The target is a metal-sensitive transcriptional regulator from the Terrabacteria group, or possibly one domain of it.

Target sequence: MKCDITIVNRLKRTQGQVNGVLKLIDNQASCEDIVTQLKAIRSSVDRVIGLITTSNLVQKIEEINKVDLEGIDEALNLLIKSI

Starting antibody Fv: VH: QVQLQESGPGLVKPSETLSLTCTVSGGSISDSDAIWGWIRQPPGKGLEWIGSIDADGDTDYNPSLKSRVTISVDTSKNQFSLKMNSMTAADTAVYYCARADLLPGDDGNGYFYNAFQYWGQGTLVTVSS VL: QSALTQPPSVSGAPGQRVAISCTGSSAKFRAIAFVHWYQQLPRTAPKLLIYGDSNRPSGVPDRFSGSQSGTSASLVITGLQPEDEADYFCQSLDASLNALVFGTGTKVTVL

Modelled complex:
Amino acid sequence: MKCDITIVNRLKRTQGQVNGVLKLIDNQASCEDIVTQLKAIRSSVDRVIGLITTSNLVQKIEEINKVDLEGIDEALNLLIKSI
Amino acid sequence: QVQLQESGPGLVKPSETLSLTCTVSGGSISDSDAIWGWIRQPPGKGLEWIGSIDADGDTDYNPSLKSRVTISVDTSKNQFSLKMNSMTAADTAVYYCARADLLPGDDGNGYFYNAFQYWGQGTLVTVSS
Amino acid sequence: QSALTQPPSVSGAPGQRVAISCTGSSAKFRAIAFVHWYQQLPRTAPKLLIYGDSNRPSGVPDRFSGSQSGTSASLVITGLQPEDEADYFCQSLDASLNALVFGTGTKVTVL
């Protein structure tokens, strides 16, 4: 699997969050507020990692067993959201 | 040109569940550079963000409403939806759906600002017996 | 805590300058993130006017400008015109709640 436009746009979302934190720091926001935003950024990155790793796993299974896995999208989305 | 249209009942009884749908045309709800939101405005008052969802179903909710709100996406119908439980008279408002896009930053690159560029025309929901 | 406070109303004659403030909660001196501005004409949906403090989307006249400093942001309308009579809302992120918030709204009246 390749990192497609969906991954790039999710990273651009995370980049926007980082720019927002830098704005808050420039405006002398509290450390507590900065930490809250950094936790949100961490969660966003974890979602991207989950997307990449589950997609790579599915692709590897399909290659080795020479099949197309079908009907698993809901289960994959649930797994990604639990990370 | 992306267009959004809210649909659903205009009248809801107290304690019942509001269900609204936003239909997207002139663009795809699967557009990965978009976030889809619900915002409401009580008559004569200000705007309140309810929550947002992306094409993958990842949601963010206003903490003050989170316990009774569910936002979902149906990519096959090019729609996203709002359900809000336990409606009261205080929930009487115009409900808008909206889209937040990547927008150019100072360097010309696209960034998410969580600024809503596209809005539906709004639908009034009255909570009354 | 109230998120963003705006004056309830401002007014000006045609051709004049008006400014609308948007201020974060004074109880915490909470810094605000990027600020966006919306214009809402009577009985219509809001329209994005300014984003990222000072950027104008395509089609917004240059007589609208935005700026931001610390806990406060400002929308300035120069060359005030009758069609500018509307409600104006700021929007930003409440960093402590991780929630989008809108300001209390300002009615601009053209005299």
């Amino acid at each position: 699997m390749k990192c497609d436009i969906t991954i790039v746009n999710r990273l651009k979302r995370t980049q926007g969050q980082v720019n927002g934190v830098l704005k808050l720091i420039d405006n002398q926001a509290s450390c507590e507020d900065i930490v809250t935003q950094l936790k949100a950024i961490r969660s966003s990155v974890d979602r991207v990692i989950g997307l990449i790793t589950t997609s790579n796993l599915v692709q590897k299974i399909e290659e080795i067993n020479k099949v197309d896995l079908e009907g698993i999208d809901e289960a994959l989305n649930l797994l990604i959201k639990s990370i | 040109q992306v267009q959004l249209q809210e649909s659903g009942p205009g009248l809801v009884k107290p304690s019942e569940t509001l269900s609204l749908t936003c239909t997207v045309s002139g663009g795809s709800i699967s557009d990965s550079d978009a976030i889809w939101g619900w915002i409401r405005q009580p008559p004569g008052k200000g705007l309140e963000w309810i929550g947002s969802i992306d094409a993958d179903g990842d949601t963010d909710y206003n903490p003050s409403l989170k316990s009774r709100v569910t936002i979902s996406v149906d990519t096959s119908k090019n729609q996203f939806s709002l359900k809000m439980n336990s409606m009261t008279a205080a929930d009487t408002a115009v409900y808008y759906c909206a889209r937040a896009d990547l927008l150019p930053g100072d360097d010309g690159n696209g960034y998410f600002y969580n600024a809503f560029q596209y809005w539906g025309q709004g639908t009034l929901v009255t909570v009354s017996s | 805590q109230s998120a963003l406070t705006q004056p309830p109303s401002v007014s000006g004659a045609p051709g004049q300058r008006v400014a609308i403030s948007c201020t974060g909660s004074s109880a915490k001196f909470r810094a605000i993130a990027f600020v966006h501005w919306y214009q809402q004409l009577p009985r219509t949906a809001p329209k994005l006017l300014i984003y990222g403090d000072s950027n104008r989307p395509s089609g917004v006249p240059d007589r609208f400008s935005g700026s931001q400093s610390g806990t406060s942001a400002s929308l300035v309308i120069t060359g005030l015109q009758p069609e500018d009579e509307a409600d104006y809302f700021c929007q930003s992120l409440d960093a402590s709640l991780n929630a989008l918030v809108f300001g209390t709204g300002t009615k601009v009246t053209v005299l």

The site is mostly helical. It includes the basic Arg10, Lys12, Arg13, Lys23, Arg47 and Lys81, amides such as Asn9, Asn27 and Gln37, and the nonpolar Leu24. Binder residues are marked VH or VL, and unmarked residues are the target's. Numbering is sequential along each chain.

Structures and binding outcomes alike are predictions, untested by experiment. Each mutant is compared with its parent, the best design so far.

## Mutant 1

The binder receives VH Asp33Met/Asp56Gly and VL Phe34Leu, and predicted binding is greatly impaired. In the parent, VH Asp56 forms a salt bridge with Arg10, and VL Phe34 covers Asn19, Gly20 and Lys23. Losing that charge and ring could be costly, but the mutant cannot be placed reliably enough to tell.

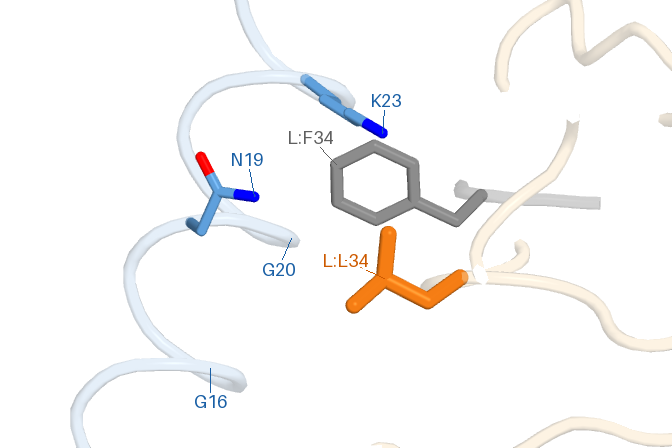
VL Phe34Leu near Asn19, Gly20 and Lys23, with the old side chain gray, the new one orange and target residues blue. These views use one predicted model apiece and draw its polar contacts as dashes; only those that persist from model to model count as bonds in the text.

## Mutant 2

VH Ala34Lys with VL Ala31Glu is flagged as roughly neutral for predicted affinity. The lysine finds no lasting partner, while the glutamate lies against Gln28 and Ala29 instead of Asn27 and Ala29. Neither new charge forms a salt bridge, and the parent stays.

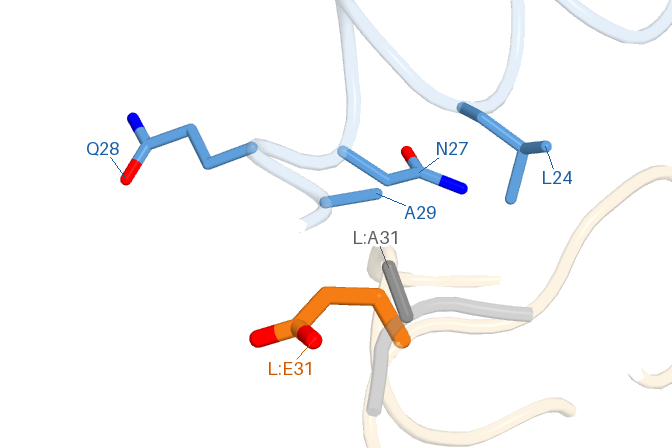
VL Ala31Glu beside Asn27, Gln28 and Ala29.

## Mutant 3

By the model's reckoning, VH Ser32Asp/Ile35Glu with VL Phe34Trp binds more weakly than the parent. VH Glu35 trades packing for a salt bridge with Arg13, but VH Asp32 loses serine's hydrogen bond to Asn9, and VL Trp34 retains only Lys23. The new charge pair apparently cannot offset these losses.

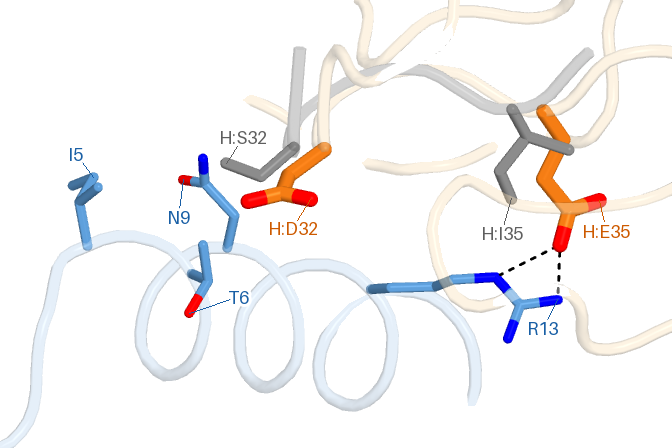
VH Ser32Asp/Ile35Glu with Thr6, Asn9 and Arg13.

## Mutant 4

In mutant VH Asp60Asn/Tyr111Trp, predicted binding is enhanced. Where tyrosine rests against Gln15, the larger tryptophan hydrogen-bonds to it and lies against Lys12, whose long hydrocarbon stem suits an aromatic face. VH Tyr113 gains Arg13 and Gly16, VH Leu102 reaches Asn9, and VH Phe112 leaves Arg13. VH position 60 has no stable contact either way, so tryptophan is the likelier contributor, though it is not tested alone. Both substitutions are carried forward.

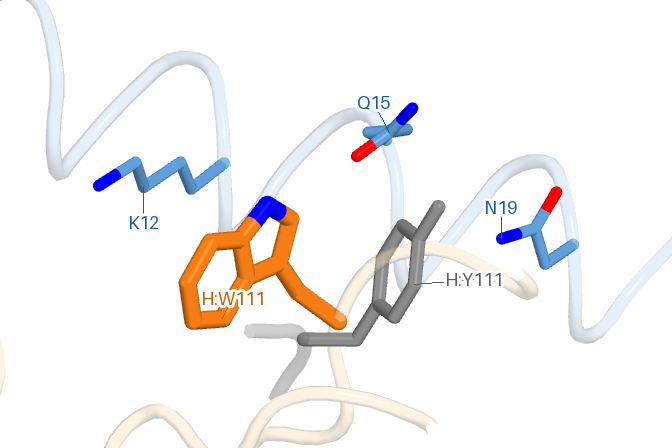
VH Tyr111Trp with Lys12, Gln15 and Asn19.

## Mutant 5

Introducing VH Asp56Glu and VL Asp53His severely impairs modelled binding. The glutamate keeps the Arg10 salt bridge but drops a backbone hydrogen bond to Lys81, and histidine gives up the salt bridge to Lys23. VH Trp111 also shifts from Lys12 and Gln15 to Asn19, suggesting a wider disturbance.

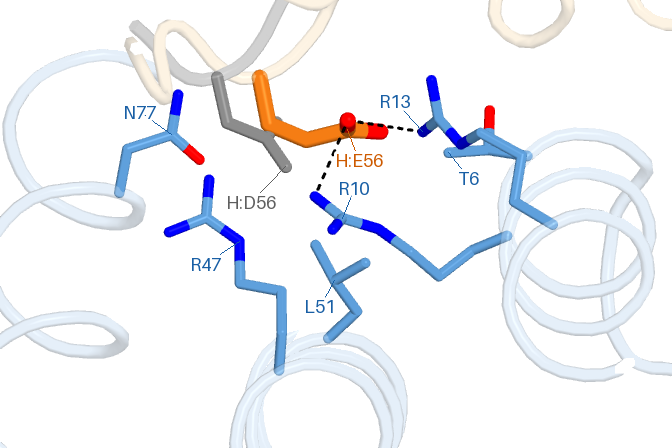
VH Asp56Glu among Arg10, Arg47 and Leu51.

## Mutant 6

The flag on VH Ser32Thr/Asp33Asn/Asp56Asn is a large predicted affinity loss. Threonine preserves serine's contacts, and VH Asn33 adds a hydrogen bond to Asn9. Neutral VH Asn56, however, loses the bonds to Arg10 and Lys81, and VH Trp111 again leaves Lys12 and Gln15. These losses plausibly outweigh the gain.

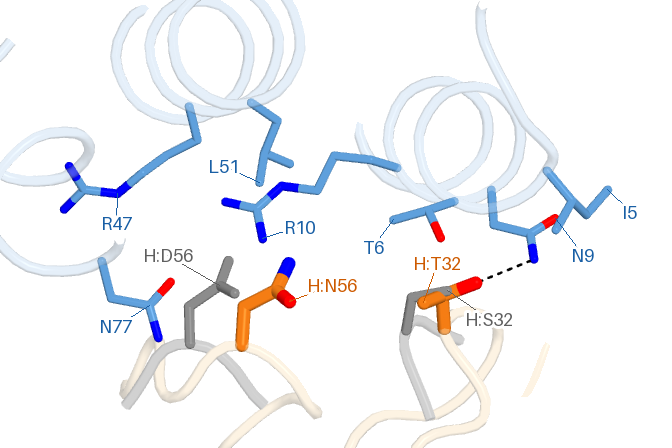
VH Ser32Thr/Asp56Asn with Thr6, Asn9 and Arg10.

## Mutant 7

The VL Ala31Ile/Leu93Thr/Ser96Thr variant is computed to be a weaker binder than the parent. VL Thr96 gains hydrogen bonds to the target's Asp33, and VL position 93 remains peripheral. Isoleucine only grazes Asn27, where alanine fits against both Asn27 and Ala29, and VL Ala33 loses Leu24. A branched side chain may fit poorly here.

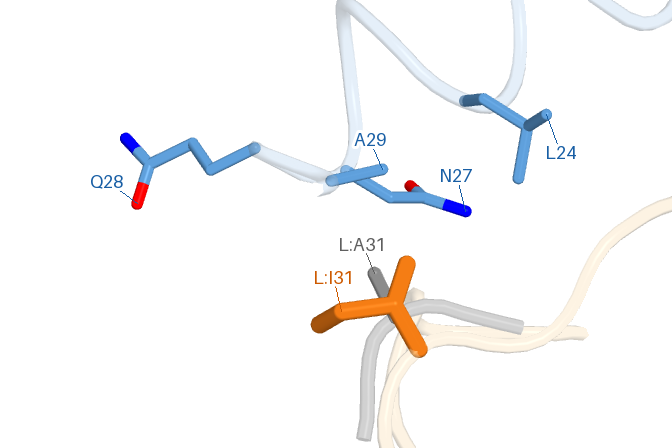
VL Ala31Ile near Leu24, Asn27 and Ala29.

## Mutant 8

With VH Asp33Lys/Leu102Phe, expected binding is diminished. Lysine still touches Asn9, but brings positive charge toward a basic surface. Phenylalanine keeps leucine's contacts with Asn9 and Lys12 but not Arg13, which VH Tyr113 also releases. Either charge or shape could be responsible.

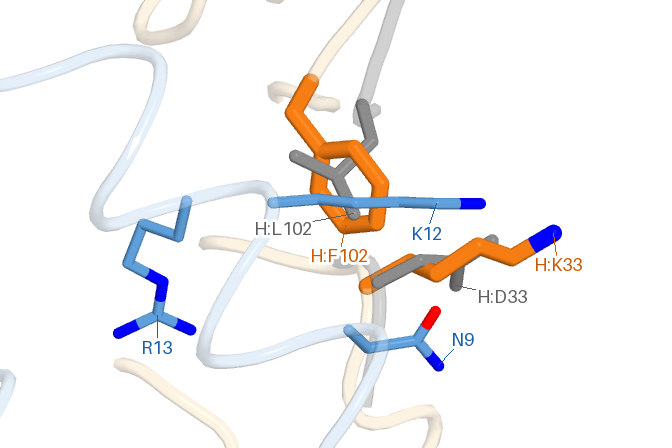
VH Asp33Lys/Leu102Phe with Asn9, Lys12 and Arg13.

## Mutant 9

The binder is changed by VH Asp58Gln/Trp111Asp and VL Phe34Ser, and a steep fall in predicted binding follows. Glutamine forfeits the Arg47 salt bridge. VH Asp111 and VL Ser34 hydrogen-bond to Asn19 and Lys23 respectively, but the packing of both rings is gone, as is that of VH Tyr113. Small polar groups seem poor replacements for aromatic surface.

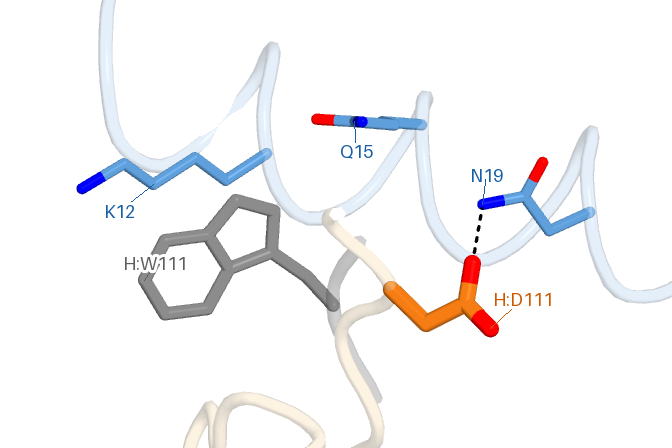
VH Trp111Asp beside Lys12, Gln15 and Asn19.

## Mutant 10

VH Asp56Gln/Gly57Glu with VL Ala95Pro is flagged for a predicted affinity gain. Glutamine hydrogen-bonds to Arg10 and reaches Leu51, so a charge is apparently dispensable there. The backbone hydrogen bond to Lys81 passes to VH Glu57. Proline keeps alanine's contacts with the target's Leu24, Asp33 and Gln37, perhaps while stiffening the loop. Their contributions cannot be separated, and all three join the parent.

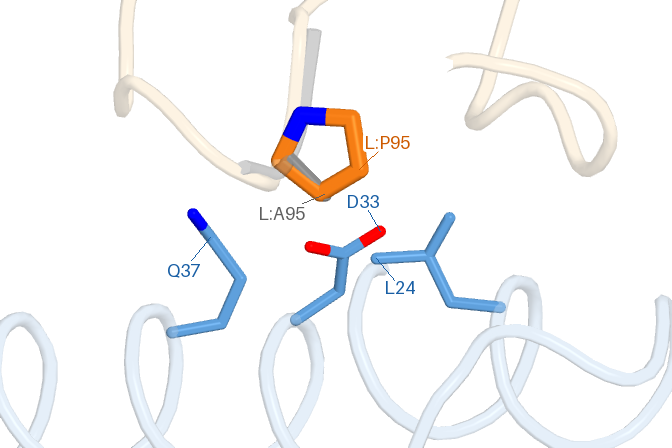
VL Ala95Pro with the target's Leu24, Asp33 and Gln37.

## Mutant 11

As modelled, the double reversion VH Trp111Tyr and VL Pro95Ala binds far more weakly than the parent. Alanine retains proline's contacts. Tyrosine sits on Gln15 and Asn19 instead of Lys12, VH Tyr113 loses Arg13 and Gly16, and VH Leu102 loses Asn9. This points toward the missing tryptophan, although loop flexibility could also matter.

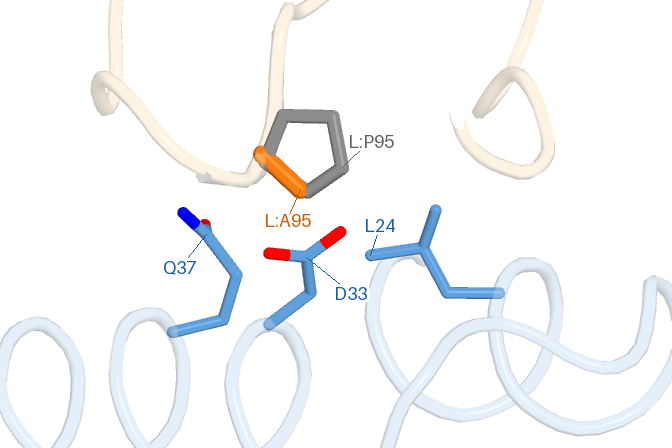
VL Pro95Ala with the target's Leu24, Asp33 and Gln37.

## Mutant 12

In mutant VH Gly110Asn/Trp111Tyr, computed binding is greatly diminished. VH position 110 hardly meets the target before or after. Tyrosine again favors Gln15 and Asn19 over Lys12, VH Tyr113 leaves Arg13, and VH Ser32 loses Thr6 and Asn9. Since VL Pro95 remains this time, the case for tryptophan strengthens.

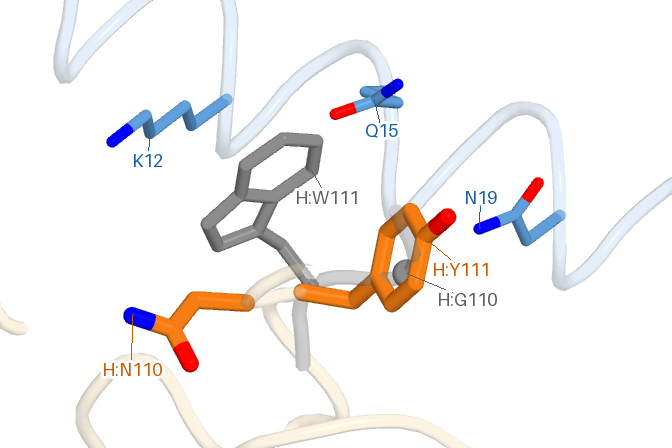
VH Gly110Asn/Trp111Tyr near Lys12, Gln15 and Asn19.

## Mutant 13

The substitutions VL Ala31Gly/Ala33Thr/Asp53Glu impair predicted binding. Threonine adds contact with Gly20, and glutamate maintains the Lys23 salt bridge. Glycine, however, surrenders the packing against Asn27 and Ala29, and framework residue VL Gln68 loses its hydrogen bonds to Lys23 and Asn27. This edge of the interface appears to loosen.

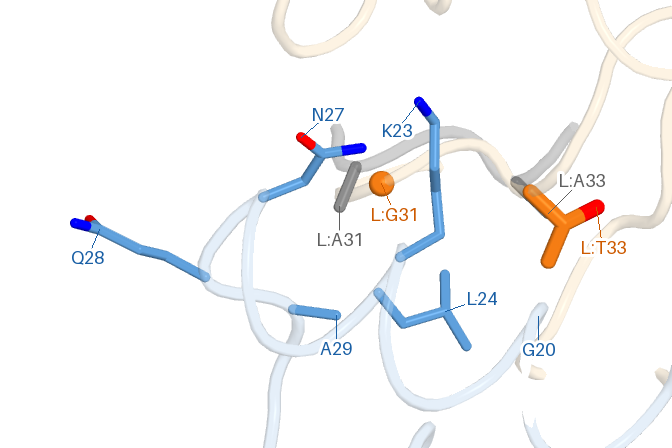
VL Ala31Gly/Ala33Thr with Gly20, Leu24, Asn27 and Ala29.

## Mutant 14

For VL Ala31His/Pro95Gln, the prediction flags a large affinity loss. Histidine gains a hydrogen bond to the Asn27 backbone, but glutamine lacks proline's contact with the target's Asp33. Hydrogen bonds from VL Gln68 to Lys23 and VL Asn98 to Gln37 also vanish, perhaps because the larger side chains displace their neighbors.

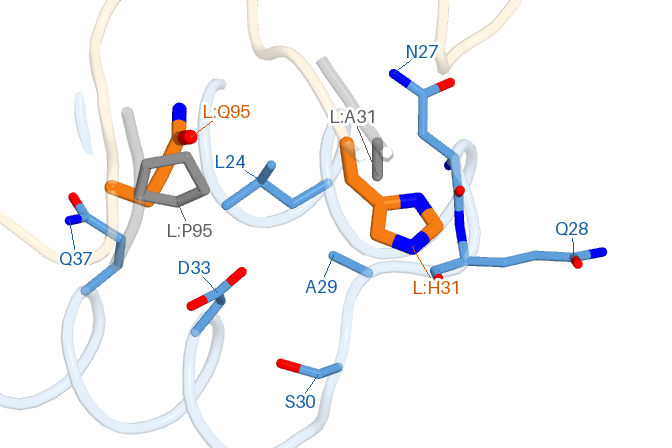
VL Ala31His/Pro95Gln with the target's Asn27, Asp33 and Gln37.

## Mutant 15

By the model's reckoning, VL Ala33Ile/Asp53Ala/Pro95Gly is a far weaker binder than the parent. The substitutions add bulk beside Leu24, remove the acid paired with Lys23, and replace rigid proline with flexible glycine. No dependable bound structure emerges, so contacts cannot identify the cause.

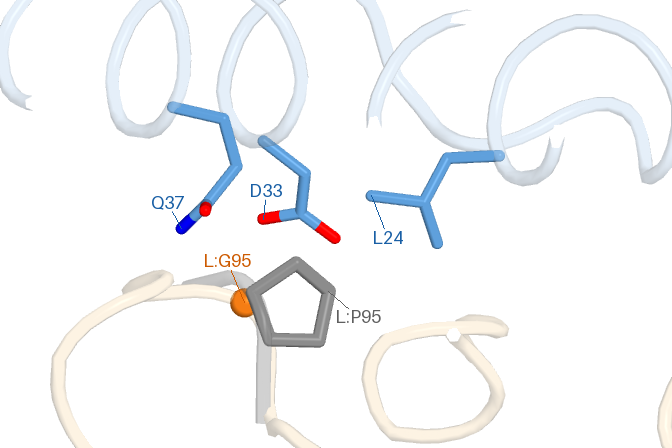
VL Pro95Gly, laid onto the parent's pose, with the target's Leu24, Asp33 and Gln37.

## What the target favors

The best design is mutant 10, carrying VH Asp56Gln/Gly57Glu/Asp60Asn/Tyr111Trp and VL Ala95Pro. It is predicted to bind far better than the starting Fv, with moderate confidence in its interface.

Final sequence: VH: QVQLQESGPGLVKPSETLSLTCTVSGGSISDSDAIWGWIRQPPGKGLEWIGSIDAQEDTNYNPSLKSRVTISVDTSKNQFSLKMNSMTAADTAVYYCARADLLPGDDGNGWFYNAFQYWGQGTLVTVSS VL: QSALTQPPSVSGAPGQRVAISCTGSSAKFRAIAFVHWYQQLPRTAPKLLIYGDSNRPSGVPDRFSGSQSGTSASLVITGLQPEDEADYFCQSLDPSLNALVFGTGTKVTVL

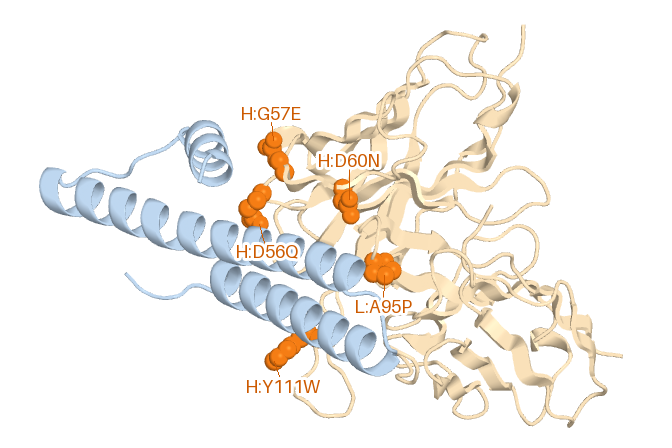
The final complex, with the target pale blue, the binder pale orange and side chains that differ from the start as orange spheres.

Because substitutions always come in groups, preferences at single positions are inferences. Around Arg10, Arg13 and Arg47, the predictions favor acids at VH 54 and 58, with glutamine at VH 56 and glutamate at VH 57. Along the helix from Asn9 to Gln17, they favor a hydroxyl at VH 32 and broad packing from VH Leu102, VH Trp111 and VH Tyr113.

Around Lys23, they favor phenylalanine at VL 34, an acid at VL 53 and hydrogen bonds from VL Gln68. Near Leu24 they favor compact side chains: alanine at VL 31 and 33, and proline at VL 95. They argue against replacing the aromatic rings with small polar groups, leaving Lys23 without its acid, or gaining an isolated polar bond at the expense of existing packing.